Swapping side chains on a minibinder for an anti-sigma factor

The target is an anti-sigma factor from Actinomycetes, possibly a single domain of it: MASIGATSGPSASEEASKADVELRVPADRAYASVLRTTTAGLAARLDFPIDDIEDLRIAVGEACAMVLGEAVAGTDLVCRFYQQPGELTVSVTGTVDGAIEPDEDSFAWQVLTTLATSARADSSDSTFTVSLSMASSVGGP

The starting binder is: GRIIIDYAAPDEDGDINVRINGEDYVLRPSRENGRPRVELRFGDESLVFDETSVTPELLQERGLDDPMFYIVLFVLYILPEMN

Structure prediction before any mutation:
């Protein structure tokens, strides 16, 4: 049964156009440090406290590992960063062959949801995305 | 002001190609007298980063919409971990 209405929401292109930073790397464990360090650099430049930066860095690492475990060899990871007042959202998207059912009981997911303010995982027939948000512990009105 | 960054795997010469907002940046890591050195090529220009010329202060001077923020971040913190 074809998925009808799956395209009724915002397109992937529209969501990508709202990202402040979009980072594309080969889907390879060697490039996980690019994601982690870019995340830390952005958070530091946005004046997040050091402990929040470390938590965010770890959470992004877990998100990256989850996506890499499913990604098709020879494709790219796309990492998108969304800046809001006192909050940074990071999504990691990989190309997959068939929809992925996220394992919400996994150790990686438990670490991610413990460290991040919020997290979610989404899959289409061709993409698997793990997203997380970190609200700064010193921010607020 | 979006920033789009595309990292390619190192080429046959060991060069790291980064494309930021359609502009190509080529990083060539090397050693000079045993010390790490990175040559950056952008267009017809060439710059050399070494332990005296690339510092965290360069990041503080740059906005998040400046491609050089991401190049300096890479040279300072990412490249040493990859080697």

All structures and outcomes here are computed predictions, not measurements.

What do p.Arg2Gln, p.Ile3Phe and p.Phe74Met do together? On the binder, Arg2 forms a salt bridge with target Glu22, first-strand Ile3 rests against target Val21, and Phe74 grazes target Val34.

Result: The variant ranks far lower. The salt bridge and Val21 contact vanish, and the strand loses its backbone bond to target Asp20. A loosened strand end may be responsible.

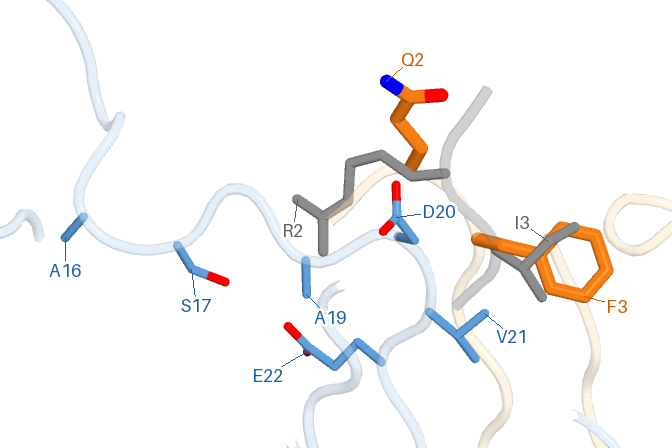
Swaps p.Arg2Gln and p.Ile3Phe near target Asp20, Val21 and Glu22, with old side chains gray, new ones orange and target residues blue. In every panel, a dashed line is a polar contact in that particular model; a bond that most other predictions lack is treated as absent in the text.

How about p.Ile4Leu, p.Leu59Ser and p.Leu73Ala? Ile4 and Leu59 skim target Glu22 and Arg45 respectively, while Leu73, in the binder's second helix, lies against target Thr37 and Gly41.

Result: This one ranks lower. Leu4 settles against Glu22, but Ser59 loses touch and Ala73 hardly reaches the target helix, perhaps leaving a gap.

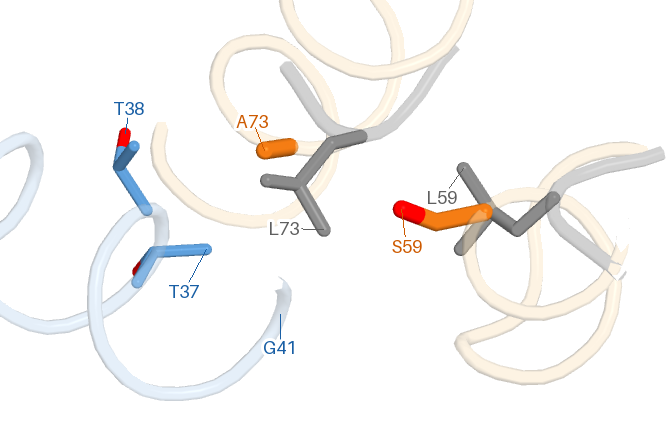
Swaps p.Leu73Ala and p.Leu59Ser, with target Thr37, Thr38 and Gly41.

What follows from p.Tyr7Asp, p.Pro10Arg and p.Phe69Tyr? Binder Tyr7 covers target Leu23, Val25 and Val34, Pro10 brushes target Tyr31, and Phe69 leans on target Arg45.

Result: The design falls far lower, with no reliably predicted placement. Aspartate's charge would suit that greasy patch poorly, though any of the swaps could contribute.

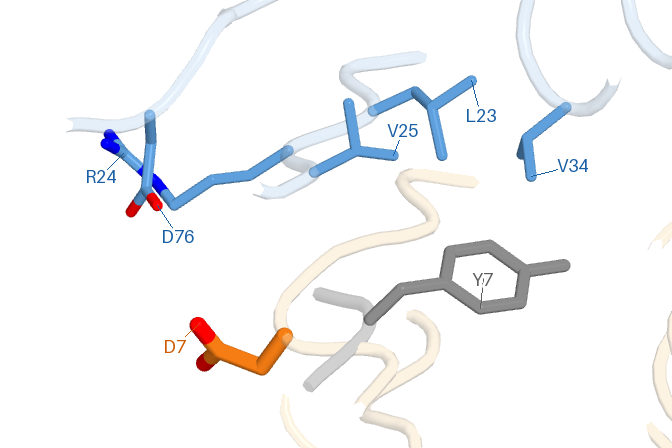
Swap p.Tyr7Asp laid onto the earlier pose, near target Leu23, Val25 and Val34.

What does p.Phe69Ile do alone? It replaces the second-helix ring beside target Arg45 with a branched side chain.

Result: It ranks far lower. Ile69 makes no lasting contact, suggesting that being hydrophobic is not enough and that phenylalanine's reach or flat face matters.

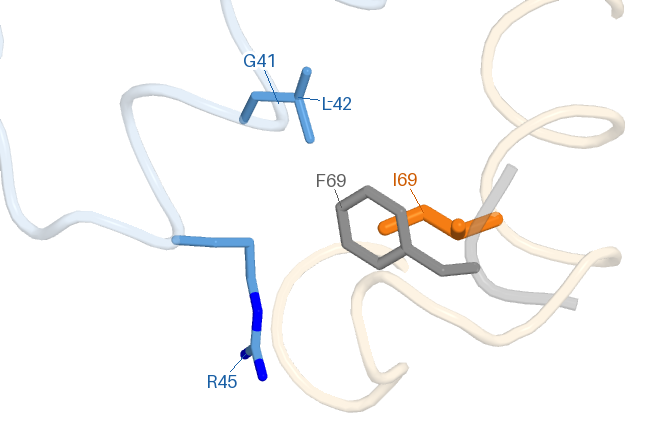
Swap p.Phe69Ile beside target Gly41, Leu42 and Arg45.

And p.Ile3Tyr? Binder Ile3 touches target Val21 and bonds through its backbone to target Asp20 and Glu22.

Result: The ranking is lower. Tyrosine keeps the backbone bonds but, like phenylalanine earlier, loses Val21. A compact, branched side chain probably fits better.

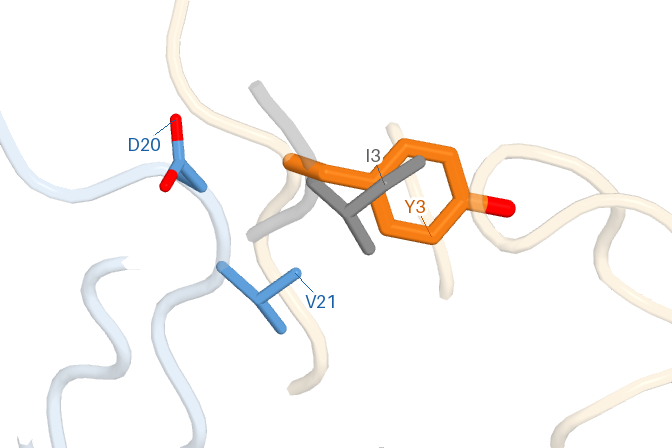
Swap p.Ile3Tyr beside target Asp20 and Val21.

What happens with p.Tyr7Ile, p.Pro80Gln and p.Glu81Arg? Binder Tyr7 meets target Leu23, Val25 and Val34. Late in the second helix, Pro80 has no stable target contact, and Glu81 grazes target Ser33 and Arg36.

Result: The trio ranks higher and becomes the best design so far. Ile7 keeps Leu23 and Val25, and binder Tyr77 gains target Ser33. Neither Gln80 nor Arg81 holds a contact, but removing proline may steady the helix. This round cannot divide the credit.

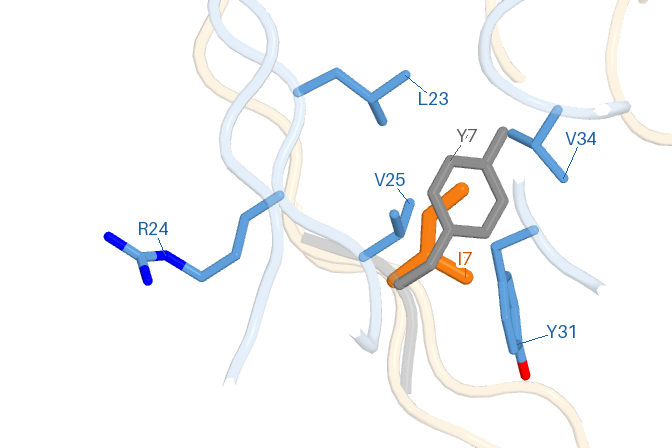
Swap p.Tyr7Ile among target Leu23, Val25, Tyr31 and Val34.

From that new base, what about p.Asp6Asn, p.Ala8Ser and p.Tyr70Phe? Binder Asp6 touches target Arg24, Ala8 skims target Pro26 and Tyr31, and second-helix Tyr70 sits against target Val21 and Leu42.

Result: The ranking is about level, so the swaps are dropped. Asn6 keeps Arg24, while Phe70 keeps its partners and adds target Thr38. Tyrosine's hydroxyl looks dispensable.

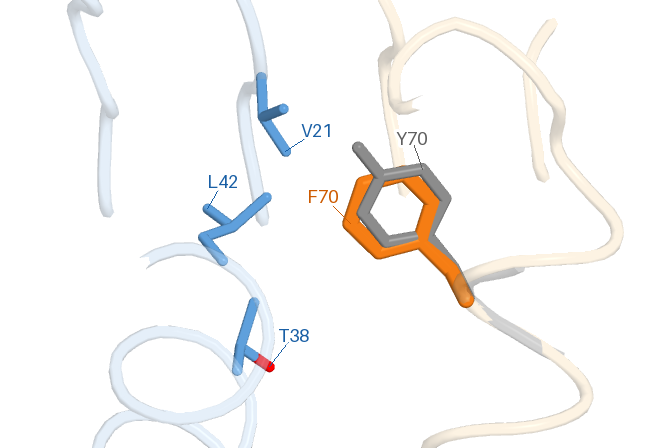
Swap p.Tyr70Phe with target Val21, Thr38 and Leu42.

How does p.Leu64Phe fare? Leu64, in a binder loop, nestles against target Leu42, Arg45 and Leu46.

Result: It ranks lower. Phe64 keeps those neighbors and adds target Gln83, so lost contacts do not explain the outcome. The ring may fit awkwardly.

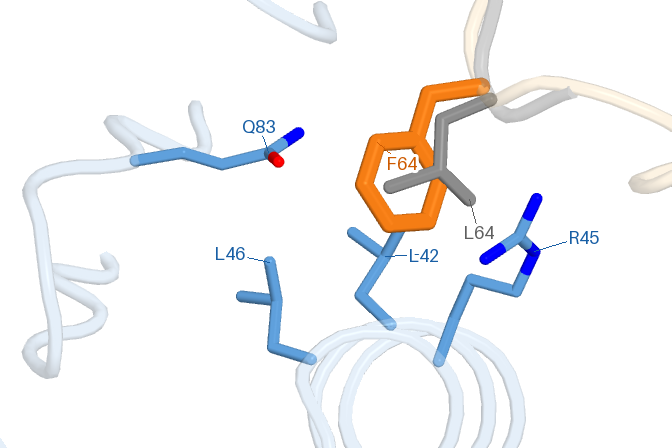
Swap p.Leu64Phe with target Leu42, Arg45, Leu46 and Gln83.

What comes of p.Ala8Val, p.Gln60Ala and p.Leu64Tyr? Binder Ala8 lightly meets target Pro26 and Tyr31, Gln60 brushes target Arg45, and Leu64 occupies the patch around target Leu42.

Result: Together they rank far lower. Tyr64 leaves the patch, and binder Leu73 loses target Thr37. Poor accommodation of a ring at 64 is again plausible, though not isolated here.

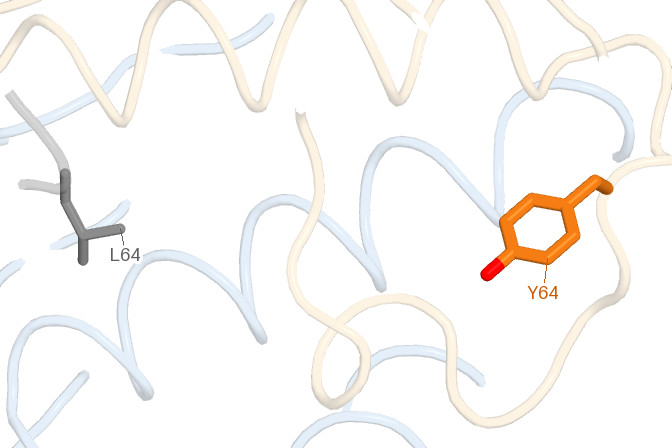
Swap p.Leu64Tyr, with the old binder laid onto the new pose and no target residue near enough to draw.

What about p.Asp6Glu, p.Ala9Pro and p.Leu64Glu? Binder Asp6 contacts target Arg24, loop residue Ala9 grazes target Pro26 and Tyr31, and Leu64 touches target Leu42, Arg45 and Leu46.

Result: There is little change in rank, and the set is not kept. The binder shifts: Glu64 disengages and Phe69 leaves Arg45, while Pro9 meets Pro26 and binder Leu58 finds target Ala40 and Ala44. The new contacts may offset the losses.

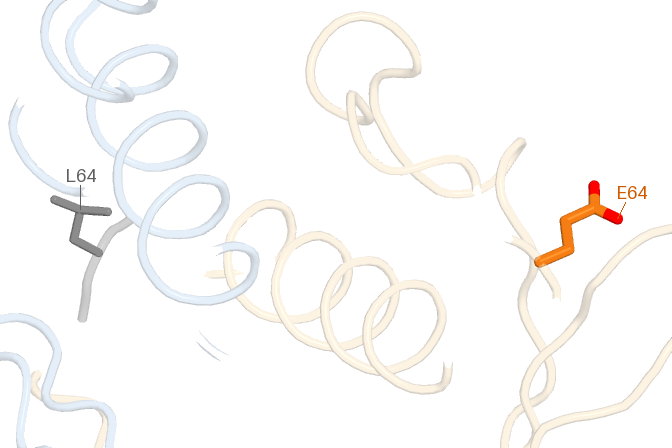
Swap p.Leu64Glu, with the old binder laid onto the new pose and no target residue within drawing range.

Does p.Ala9Met matter? The binder's small alanine only just reaches target Pro26 and Tyr31.

Result: It ranks about the same and is set aside. Met9 lies against both, and binder Ala8 gains a backbone hydrogen bond to Tyr31. The contacts do not explain why no benefit follows.

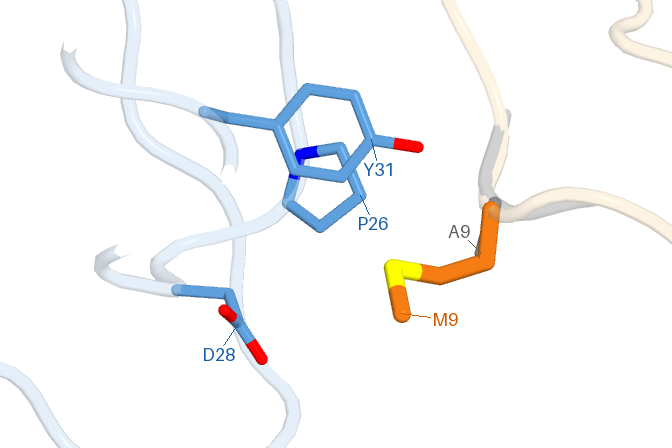
Swap p.Ala9Met near target Pro26, Asp28 and Tyr31.

What does p.Phe69His do? It gives the binder a different ring where phenylalanine meets target Arg45.

Result: The design lands far lower. His69 still touches Arg45, though binder Leu73 loses target Thr37. Taken with the isoleucine variant, this suggests a need for a ring that is also nonpolar.

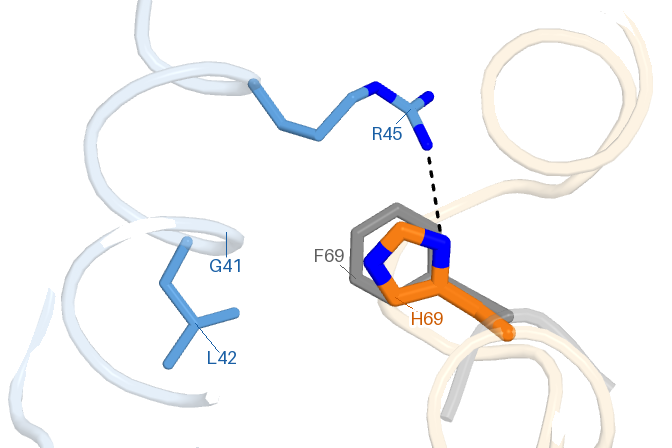
Swap p.Phe69His beside target Gly41, Leu42 and Arg45.

How does p.Tyr70Ser turn out? Binder Tyr70 spans Val21 on a target strand and Leu42 on a target helix.

Result: It ranks far lower. Ser70 holds neither, probably because it is too short to fill that hydrophobic space.

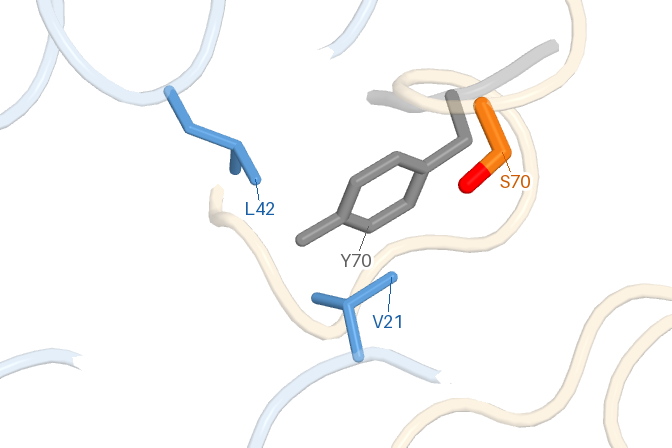
Swap p.Tyr70Ser near target Val21 and Leu42.

And p.Tyr70Lys? This puts a long, charged side chain in place of the binder ring touching target Val21 and Leu42.

Result: Lysine also ranks far lower. It makes no stable contact, and binder Leu73 and Tyr77 lose target Gly41 and Thr37 respectively. Length apparently cannot replace a broad nonpolar face.

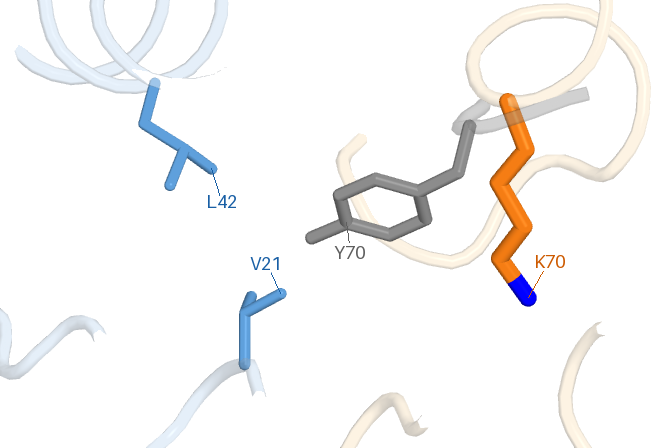
Swap p.Tyr70Lys near target Val21 and Leu42.

What happens when p.Ile7Tyr restores the original residue? Binder Ile7 touches target Leu23 and Val25 and bonds to the backbone of target Arg24.

Result: It ranks higher and is now the best design so far. Tyr7 keeps the backbone bond and trades those side-chain contacts for target Tyr31 and Val34, so reaching the helix may help. The earlier gain therefore appears to come from Gln80, Arg81 or both.

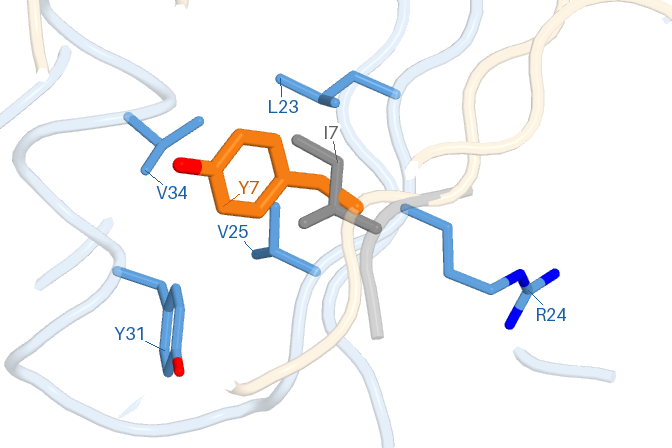
Swap p.Ile7Tyr among target Leu23, Val25, Tyr31 and Val34.

What do p.Ile5Ala, p.Leu64Ile and p.Leu73Phe bring? Binder Ile5 rests on target Leu23, Leu64 on target Leu42, Arg45 and Leu46, and Leu73 on target Thr37 and Gly41.

Result: The combination ranks lower. Ala5 loses Leu23 and Ile64 loses Leu46. Phe73 adds target Thr38, but binder Tyr77 loses Thr37 and its hydrogen bond to target Ser33. These losses plausibly outweigh the added contacts.

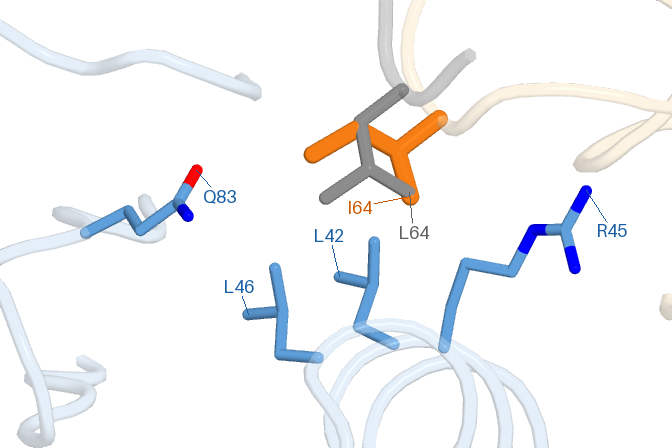
Swap p.Leu64Ile with target Leu42, Arg45, Leu46 and Gln83.

The overall best design comes from round 15: GRIIIDYAAPDEDGDINVRINGEDYVLRPSRENGRPRVELRFGDESLVFDETSVTPELLQERGLDDPMFYIVLFVLYILQRMN

It carries only p.Pro80Gln and p.Glu81Arg, yet ranks far higher than the start, with a confidently predicted interface. Neither swap is tested alone, and their effect is probably indirect.

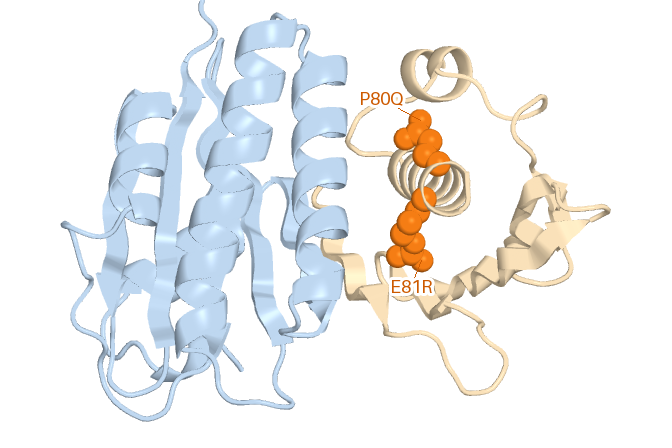
The final complex, with the target pale blue, the binder pale orange and side chains that differ from the start as orange spheres.

For this target, the predictions favor a binder strand paired with target Asp20, Glu22 and Arg24. It carries branched hydrophobic residues at 3 and 5 for target Val21 and Leu23, and tyrosine at 7 for target Tyr31 and Val34, with Arg2 supplying a salt bridge just ahead of it.

Along the target helix, they favor leucine at binder positions 64 and 73, phenylalanine at 69 against target Arg45, an aromatic ring at 70 between target Val21 and Leu42, and Tyr77 by target Ser33, followed by the Gln80 and Arg81 pair. They disfavor rings at 3 and 64, isoleucine or histidine at 69, and small or charged residues at 70. Extra contacts alone do not assure stronger predicted binding.